Target, glutaredoxin: MRVPAVTGRDNGGMFGRAKKKDAAKDPAARTVTLIGKPGCHLCDDARAVVEAVCAETGARWEERDILQDEALYKEYWEQIPVVLVDGEQHTFWRVDADRLRRELGA

Starting minibinder: GSEEEELAELERALPESPLEVILRASRKLQAGEPPSRMEALAFVRIAPRLRRMAEEGGQEEVLRELPDAQEIERLKAEAERVLEAS

The two are predicted to dock like this:
Amino acid sequence: MRVPAVTGRDNGGMFGRAKKKDAAKDPAARTVTLIGKPGCHLCDDARAVVEAVCAETGARWEERDILQDEALYKEYWEQIPVVLVDGEQHTFWRVDADRLRRELGA
Amino acid sequence: GSEEEELAELERALPESPLEVILRASRKLQAGEPPSRMEALAFVRIAPRLRRMAEEGGQEEVLRELPDAQEIERLKAEAERVLEAS
């Protein structure tokens, strides 16, 4: 009857191409950056939230280690973990899943 | 100089998040127990800044866990005495 099957587990598939890079309202075009370091307990907590939210919304995410980048270290060592969305700081220390979803446009 | 050396030492001595260290140092200072040297250094150098960051970032839960600005000033004097004993 209704044609399109539900493929809810993976909406970030390869339907589009490079044209989705500036869609501030489409979570799948957004990138979340977690800035932290090894051994940081709050960073582990933040990673779990970021990973779960990005899996739900289709947003991409990446992690940066301040011990591998002097500029990141100088800027962020007091605040880790820091979460950026498309390069702009969203929060630090603790991540709330609902607030992150809203920031991504979900 | 010696300020740069203290910051470098602090950075190496904090395997956890700085917030966690500051919260632990705060509890010890309020209870009248001496913090470790690294905890005292962290408190003196970064606790006021972390509180300001929490205020500007709307971190209400963290603000309830941290001493207020007046109490931070009082506790810094205690922490500085620990550093002088080293």

All structures and binding outcomes below were computed by a predictive model, and none was measured.

## Candidate 1: Glu16Lys

Binder Glu16, in the loop after helix 1, only grazed target Lys37 and Gly39. With lysine there, the design ranked far worse than its parent, the starting sequence. The model could not place it reliably, but a positive charge beside target Lys37 may have been repulsive.

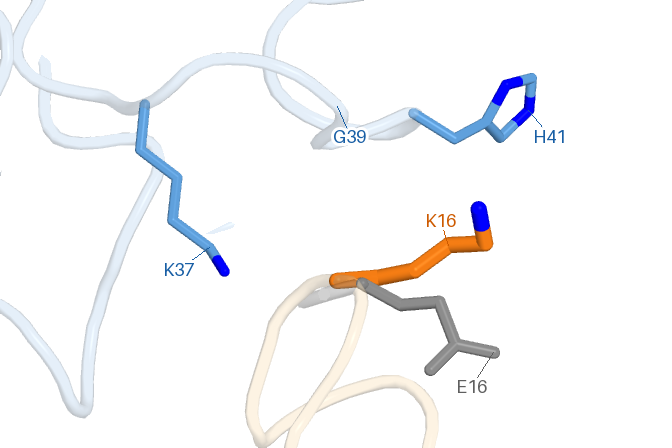
The Glu16Lys site, with the old side chain in gray, the new one in orange, and target Lys37, Gly39 and His41 in blue. Throughout, dashed lines are the polar contacts of just the one model drawn; the text goes by what most predictions agree on, which may be fewer bonds.

## Candidate 2: Ser17Tyr

In the same binder loop, Ser17 lightly brushed target Cys40, Leu42 and Ile80. The tyrosine variant was predicted to bind much more weakly. No dependable complex emerged, perhaps because an aromatic ring could not fit the space that held a serine.

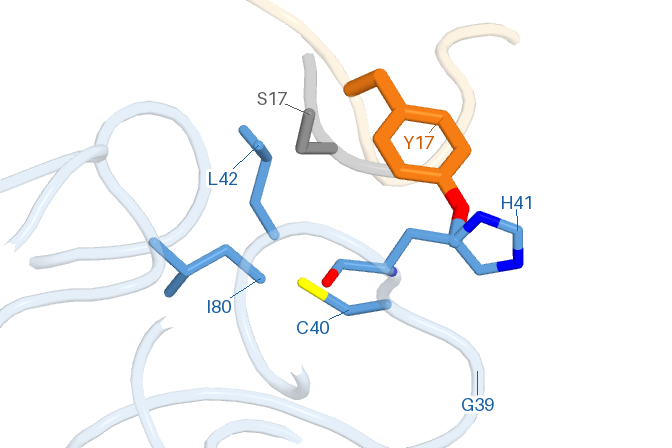
Ser17Tyr beside target Cys40, His41, Leu42 and Ile80.

## Candidate 3: Leu50Phe + Ala54Glu

Leu50 and Ala54, on binder helix 3, both rested against target Trp93. Replacing them together was predicted to be strongly deleterious and left the binding mode uncertain. A carboxylate against the indole ring could have been costly, although this pair did not separate added charge from added bulk.

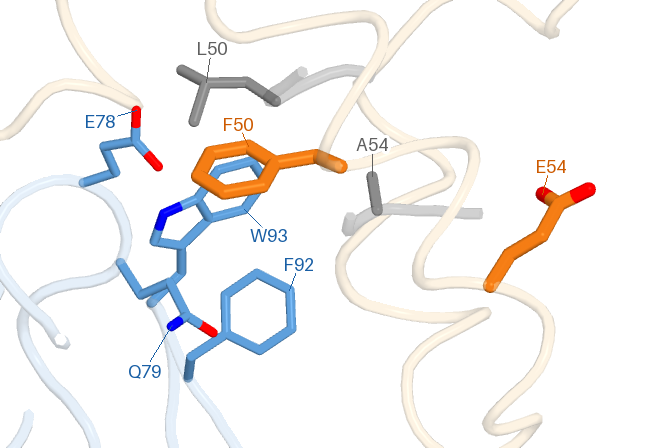
Leu50Phe + Ala54Glu near target Glu78, Gln79, Phe92 and Trp93.

## Candidate 4: Glu16Ala + Leu19Tyr

Binder Glu16 lay at the edge of target Lys37 and Gly39, while Leu19, on binder helix 2, packed against target Leu42 and Trp93. The candidate ranked worse than the parent.

Ala16 touched target Cys40, and Tyr19 kept the leucine's partners while hydrogen bonding to target Arg94. Despite gains at target Thr91 and Phe92, binder Met53 and Ala54 left target Trp93, and binder Leu14 lost its backbone hydrogen bond to target Lys37. The larger ring may have shifted the surrounding packing.

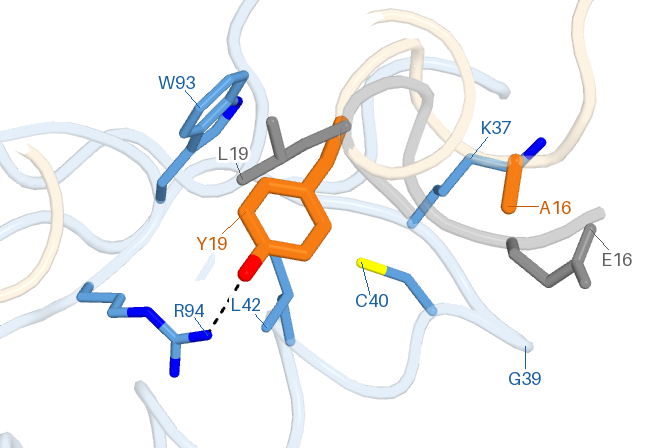
Glu16Ala + Leu19Tyr with target Lys37, Cys40, Leu42, Trp93 and Arg94.

## Candidate 5: Leu19Phe + Leu50Val

Both binder leucines contacted target Trp93, and Leu19 also reached target Leu42. By the model, the double variant was less likely to bind. The new side chains kept those partners, but binder Ala54 and Gln59 came off target Trp93, and binder Glu61 approached the like-charged target Asp96. Redistributing hydrophobic bulk probably spoiled the fit around the tryptophan.

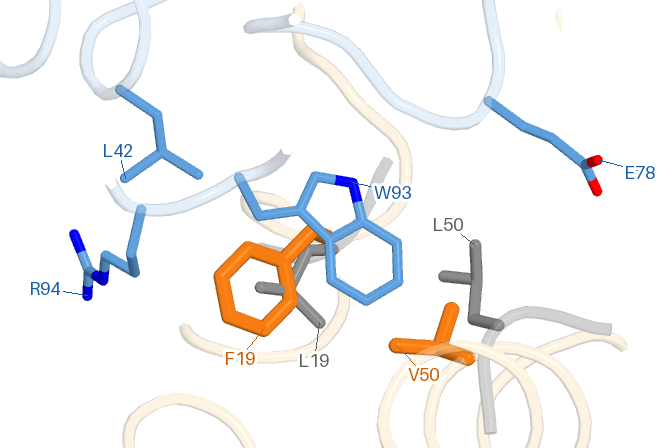
Leu19Phe + Leu50Val among target Leu42, Glu78, Trp93 and Arg94.

## Candidate 6: Glu16Asn + Leu50Met

Binder Glu16 had marginal contact with target Lys37 and Gly39, and binder Leu50 leaned on target Trp93. The pair was predicted to be neutral, so the parent was retained. Asn16 formed a backbone hydrogen bond to target Lys37, Met50 stayed on the tryptophan, and binder Glu20 met target His41. An uncharged polar loop residue and a flexible hydrophobic one seemed adequate replacements.

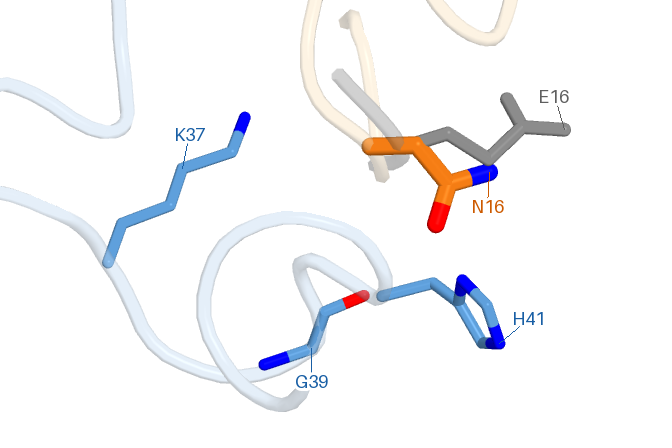
Glu16Asn next to target Lys37, Gly39 and His41.

## Candidate 7: Val62Asp

Val62, on binder helix 4, packed against target Trp93. The aspartate variant ranked about level with the parent and was not adopted. Asp62 kept that contact and added a salt bridge to target Arg94, while binder Gln59 slipped off the tryptophan. Lost packing and the cost of desolvating a carboxylate may have cancelled the new attraction.

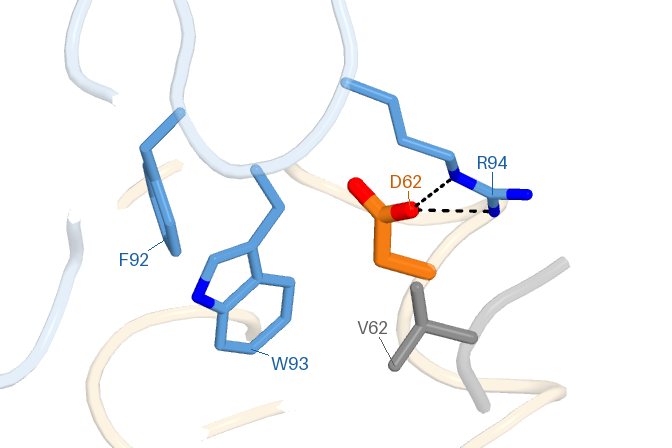
Val62Asp alongside target Phe92, Trp93 and Arg94.

## Candidate 8: Ser17Trp + Leu19Phe

Binder Ser17 skimmed target Cys40, Leu42 and Ile80, and binder Leu19 sat against target Leu42 and Trp93. With both made aromatic, the design was predicted to bind more weakly. Its placement was too uncertain to assign contacts. Crowding near target Leu42 was a plausible cause, though neither substitution could be singled out.

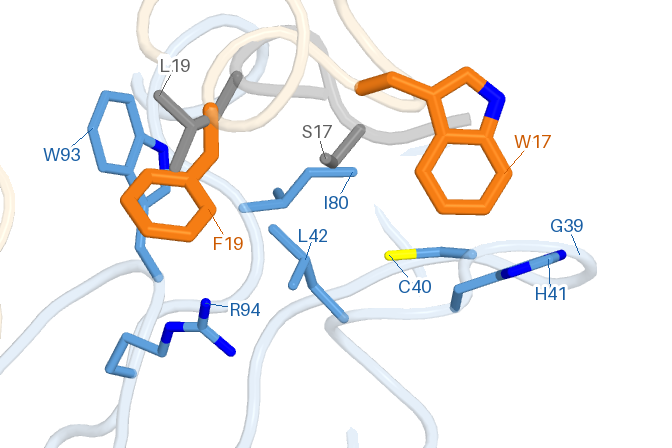
Ser17Trp + Leu19Phe near target Cys40, Leu42, Ile80 and Trp93.

## Candidate 9: Leu19Ile

Binder Leu19, which bridged target Leu42 and Trp93, was exchanged for its isomer. The substitution was predicted to be deleterious. Ile19 touched target Phe92 and Trp93 but no longer Leu42. Binder Leu23 gained contact with target Trp93, whereas binder Leu50, Met53 and Ala54 all lost it. Since size was unchanged, branching closer to the backbone was the likely problem.

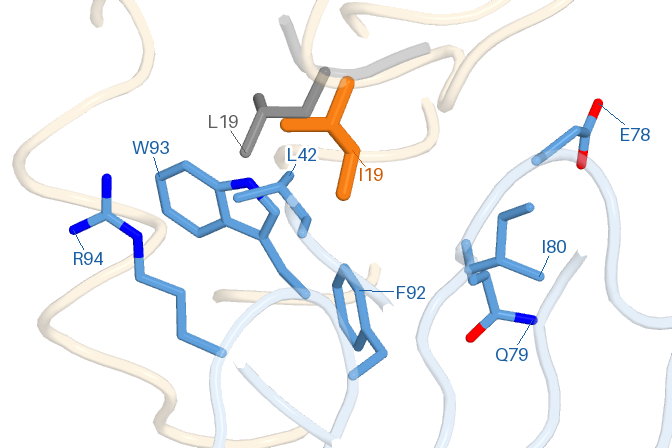
Leu19Ile with target Leu42, Ile80, Phe92 and Trp93.

## Candidate 10: Ile46Phe + Gln59Phe

Ile46, on binder helix 3, lay against target Trp77. Gln59, in the following loop, hydrogen bonded to the backbone of target Phe92 and touched target Trp93. The candidate ranked worse, and the model found no trustworthy arrangement for it. Phenylalanine could not supply the glutamine's side-chain hydrogen bond and may also have been too bulky at position 46.

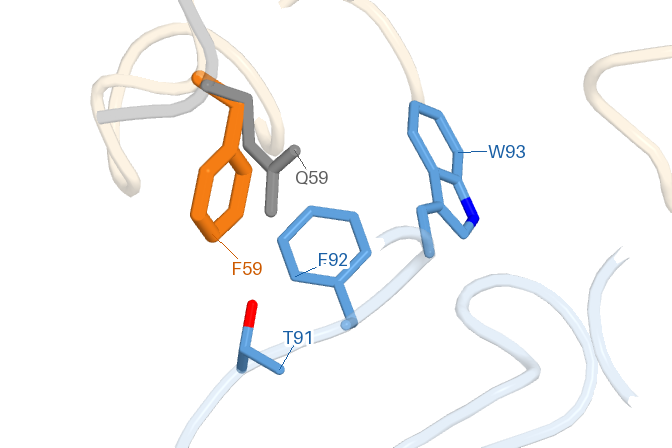
Gln59Phe beside target Thr91, Phe92 and Trp93.

## Candidate 11: Met53Arg + Gln59Asp

Met53, on binder helix 3, spanned target Gln79, Phe92 and Trp93, while binder Gln59 engaged the target's Phe92 backbone and Trp93. The model judged this variant far less likely to bind and gave no reliable complex. Placing two charged groups against a largely aromatic surface probably carried a desolvation penalty.

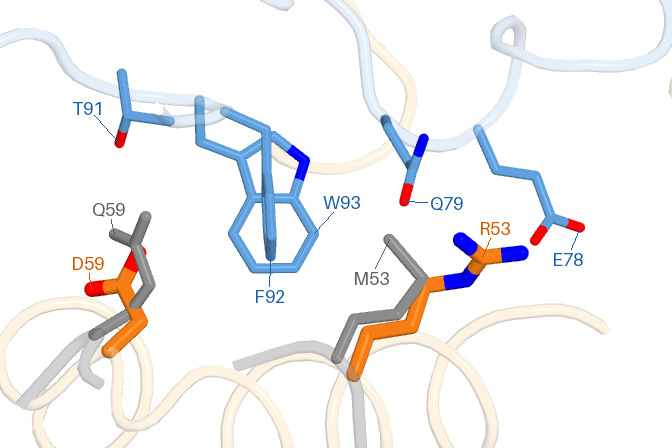
Met53Arg + Gln59Asp near target Gln79, Thr91, Phe92 and Trp93.

## Candidate 12: Leu14Asp + Gly57Tyr

Binder loop residue Leu14 made a backbone hydrogen bond to target Lys37, and Gly57, on binder helix 3, scarcely reached target Phe92. Predicted binding was weaker than the parent's.

Asp14 kept the backbone bond. Tyr57 packed against target Gln89, His90 and Phe92 and hydrogen bonded to target Gln89 and Arg99. However, binder Met53, Ala54 and Gln59 all left target Trp93, suggesting that new peripheral contacts did not repay the loss of central packing.

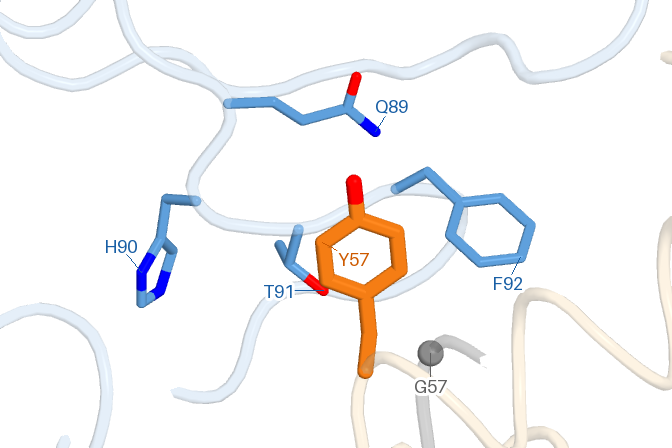
Gly57Tyr with target Gln89, His90, Thr91 and Phe92.

## Candidate 13: Leu19Val

Binder Leu19, in contact with target Leu42 and Trp93, was shortened to valine. This ranked worse. Val19 reached only the tryptophan, which binder Met53 and Ala54 no longer touched, and binder Leu14 lost its bond to target Lys37. As with isoleucine, a β-branched side chain seemed unable to span both hydrophobic partners.

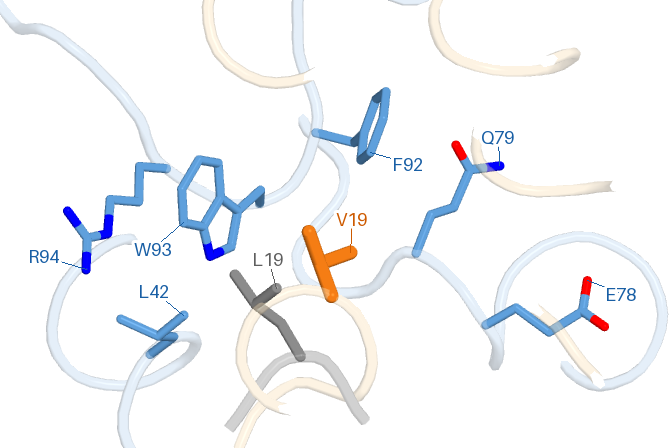
Leu19Val among target Leu42, Phe92, Trp93 and Arg94.

## Candidate 14: Ile46Leu + Leu50Phe

On binder helix 3, Ile46 contacted target Trp77 and Leu50 contacted target Trp93. The candidate was predicted to bind more tightly and became the parent.

Leu46 stayed on target Trp77, while Phe50 covered target Glu78 as well as Trp93. Binder Pro15 and Glu20 gained hydrogen bonds to the target backbone at Cys40 and Leu42, respectively, although binder Pro18 left target Glu78 and binder Ala54 left target Trp93. The pair may have seated the binder more snugly, but neither substitution was tested alone. Phe50 was evidently tolerable here, which cast suspicion on Ala54Glu in candidate 3.

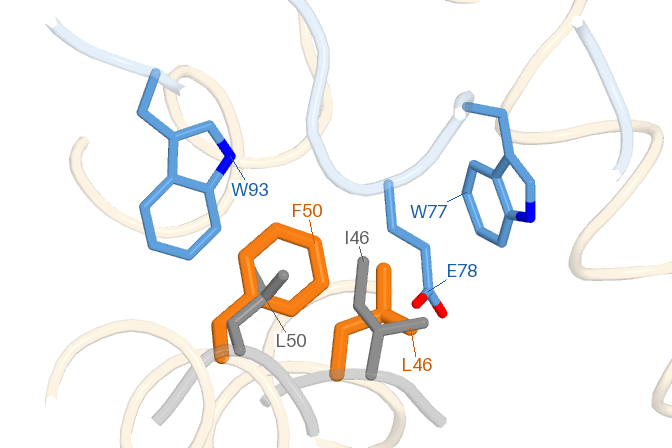
Ile46Leu + Leu50Phe beside target Trp77, Glu78 and Trp93.

## Candidate 15: Glu20Arg + Phe50Val

Glu20, on binder helix 2, packed against target His41 and Leu42 and hydrogen bonded to both backbones and to the histidine itself. Binder Phe50 lay on target Glu78 and Trp93. The substitutions were predicted to be deleterious.

Arg20 kept the packing and the histidine bond but lost the backbone bonds, and Val50 touched only target Trp93. A salt bridge formed between binder Arg12 and target Glu70 as one between binder Glu61 and target Arg94 disappeared. Losing a carboxylate suited to backbone amides, losing the ring, or both could explain the result.

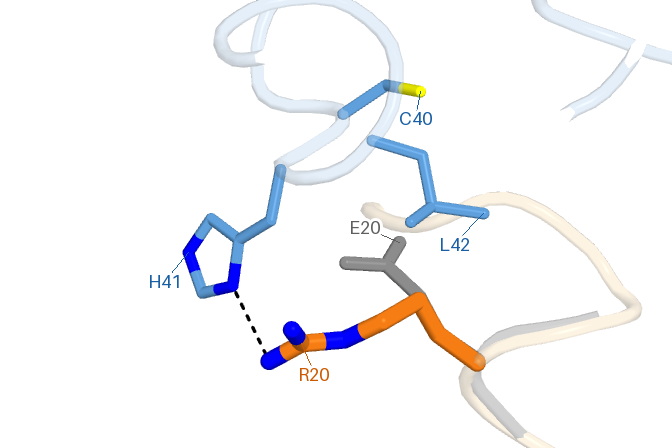
Glu20Arg next to target Cys40, His41 and Leu42.

## Candidate 16: Pro34Arg

Pro34 sat in a binder loop with no consistent target contact. Arginine was predicted to be neutral and was not carried forward. It found no steady partner either, as expected away from the interface. Binder Glu11 stopped packing against target Tyr73, without evident consequence.

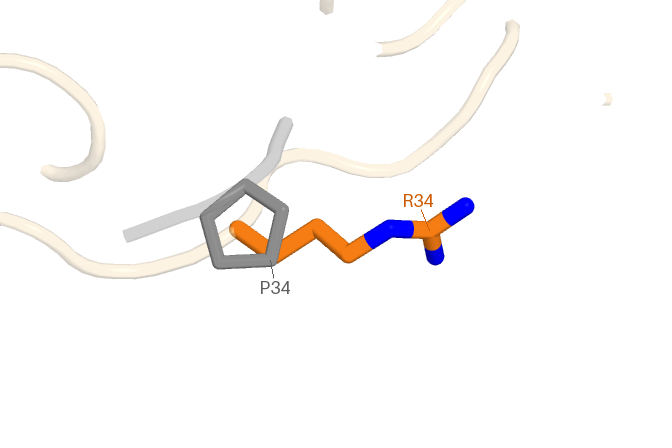
Pro34Arg, with no target residue near enough to be drawn.

## Candidate 17: Ser17Ala

In the current parent, binder Ser17 packed against target Ile80. The alanine variant ranked better and became the new parent. Ala17 touched the same residue and nothing else changed, so the contacts did not explain the gain. Removing a hydroxyl may have suited this tight, nonpolar site, consistent with the poorer predictions for designs carrying tyrosine or tryptophan there.

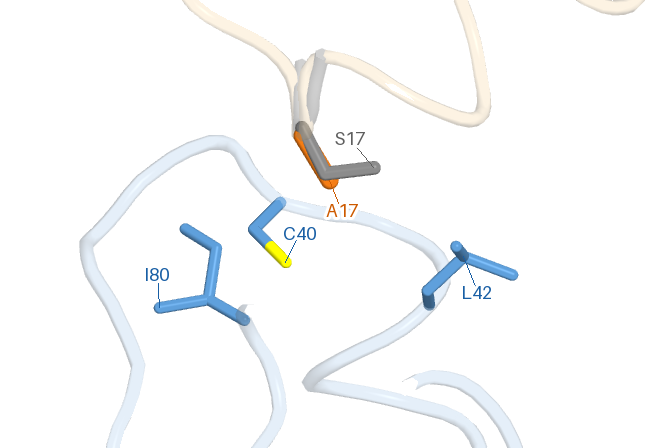
Ser17Ala near target Cys40, Leu42 and Ile80.

## Candidate 18: Gln59Arg

Binder Gln59 hydrogen bonded to the target's Phe92 backbone and rested on target Phe92 and Trp93. By the model, the arginine variant was about as likely to bind, and the parent stayed.

Arg59 preserved those contacts and added hydrogen bonds to target Thr91 and the Arg94 backbone. These gains may have been offset by its proximity to the positive target Arg99 and by the loss of the salt bridge from binder Glu61 to target Arg94.

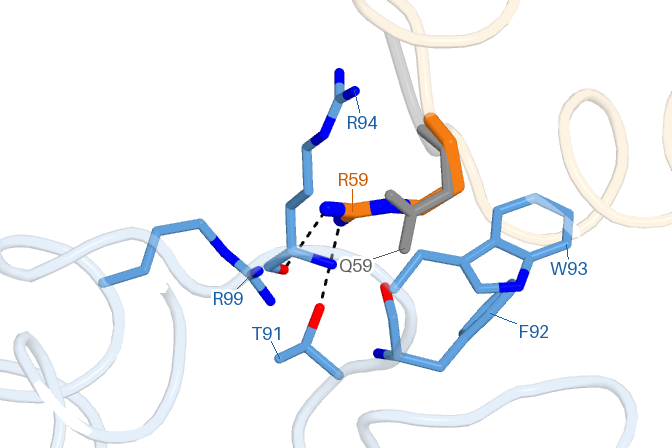
Gln59Arg with target Thr91, Phe92, Trp93, Arg94 and Arg99.

## Candidate 19: Ala8Arg + Glu11Met

On binder helix 1, Ala8 had no persistent partner, while Glu11 packed against target Tyr73 and Trp77 and made a backbone hydrogen bond to the tyrosine. This design was predicted to bind more tightly, and both substitutions were kept.

Arg8 lay along target Tyr73, Lys74 and Trp77, despite the lysine's like charge, and made a backbone hydrogen bond to the tyrosine. Met11 packed against target Trp77 and made a backbone hydrogen bond to target Lys37. Binder Arg12 also gained a salt bridge to target Glu70 and a backbone hydrogen bond to target Tyr73. Broader coverage of this target helix probably helped, though the credit could not be divided between the substitutions.

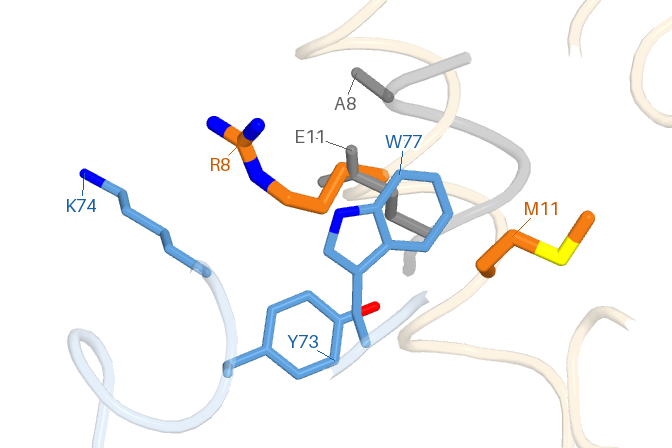
Ala8Arg + Glu11Met alongside target Tyr73, Lys74 and Trp77.

## Final design

Candidate 19 was the best overall and ranked far better than the starting design. It carried Ala8Arg + Glu11Met + Ser17Ala + Ile46Leu + Leu50Phe.

Final sequence: GSEEEELRELMRALPEAPLEVILRASRKLQAGEPPSRMEALAFVRLAPRFRRMAEEGGQEEVLRELPDAQEIERLKAEAERVLEAS

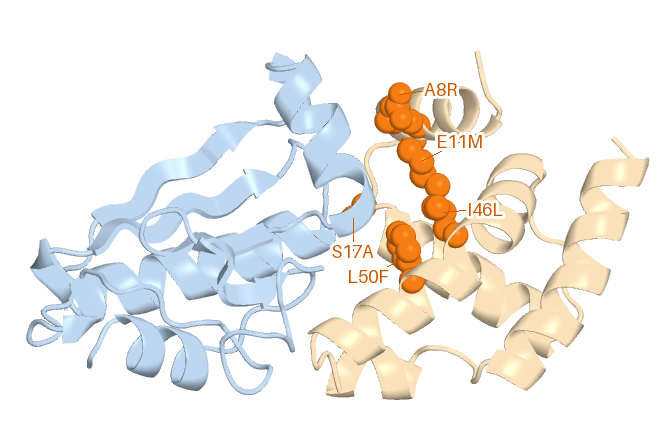
The final complex, with the target in pale blue, the binder in pale orange and the side chains that differ from the start as orange spheres.

## What this target wants from a binder

The predictions favored close, mostly nonpolar packing around the target's two interface tryptophans. Target Trp77 was covered by binder Leu7, Arg8, Met11, Pro18 and Leu46, and target Trp93 by binder Leu19, Phe50, Met53 and Val62. The support for Arg8 with Met11, and for Leu46 with Phe50, applied to each as a pair. Leucine was preferred at binder position 19, where it also reached target Leu42, and alanine at position 17, against target Ile80.

Polar contacts bordered this core. The favored design used binder Glu20 to bond to the target backbone at His41 and Leu42, and binder Gln59 to do so at Phe92, a role arginine could also fill. Salt bridges joined binder Arg12 and Arg49 to target Glu70 and Glu78, respectively, and binder Glu61 and Glu65 to target Arg94.

On the binder, the predictions disfavored lysine at 16, large rings at 17 and β-branched residues at 19. Evidence from paired substitutions also argued against aromatics at 19, valine at 50 and charges at 53 or 54. Extra hydrogen bonds or salt bridges brought no predicted benefit in several designs that gave up packing on target Trp93.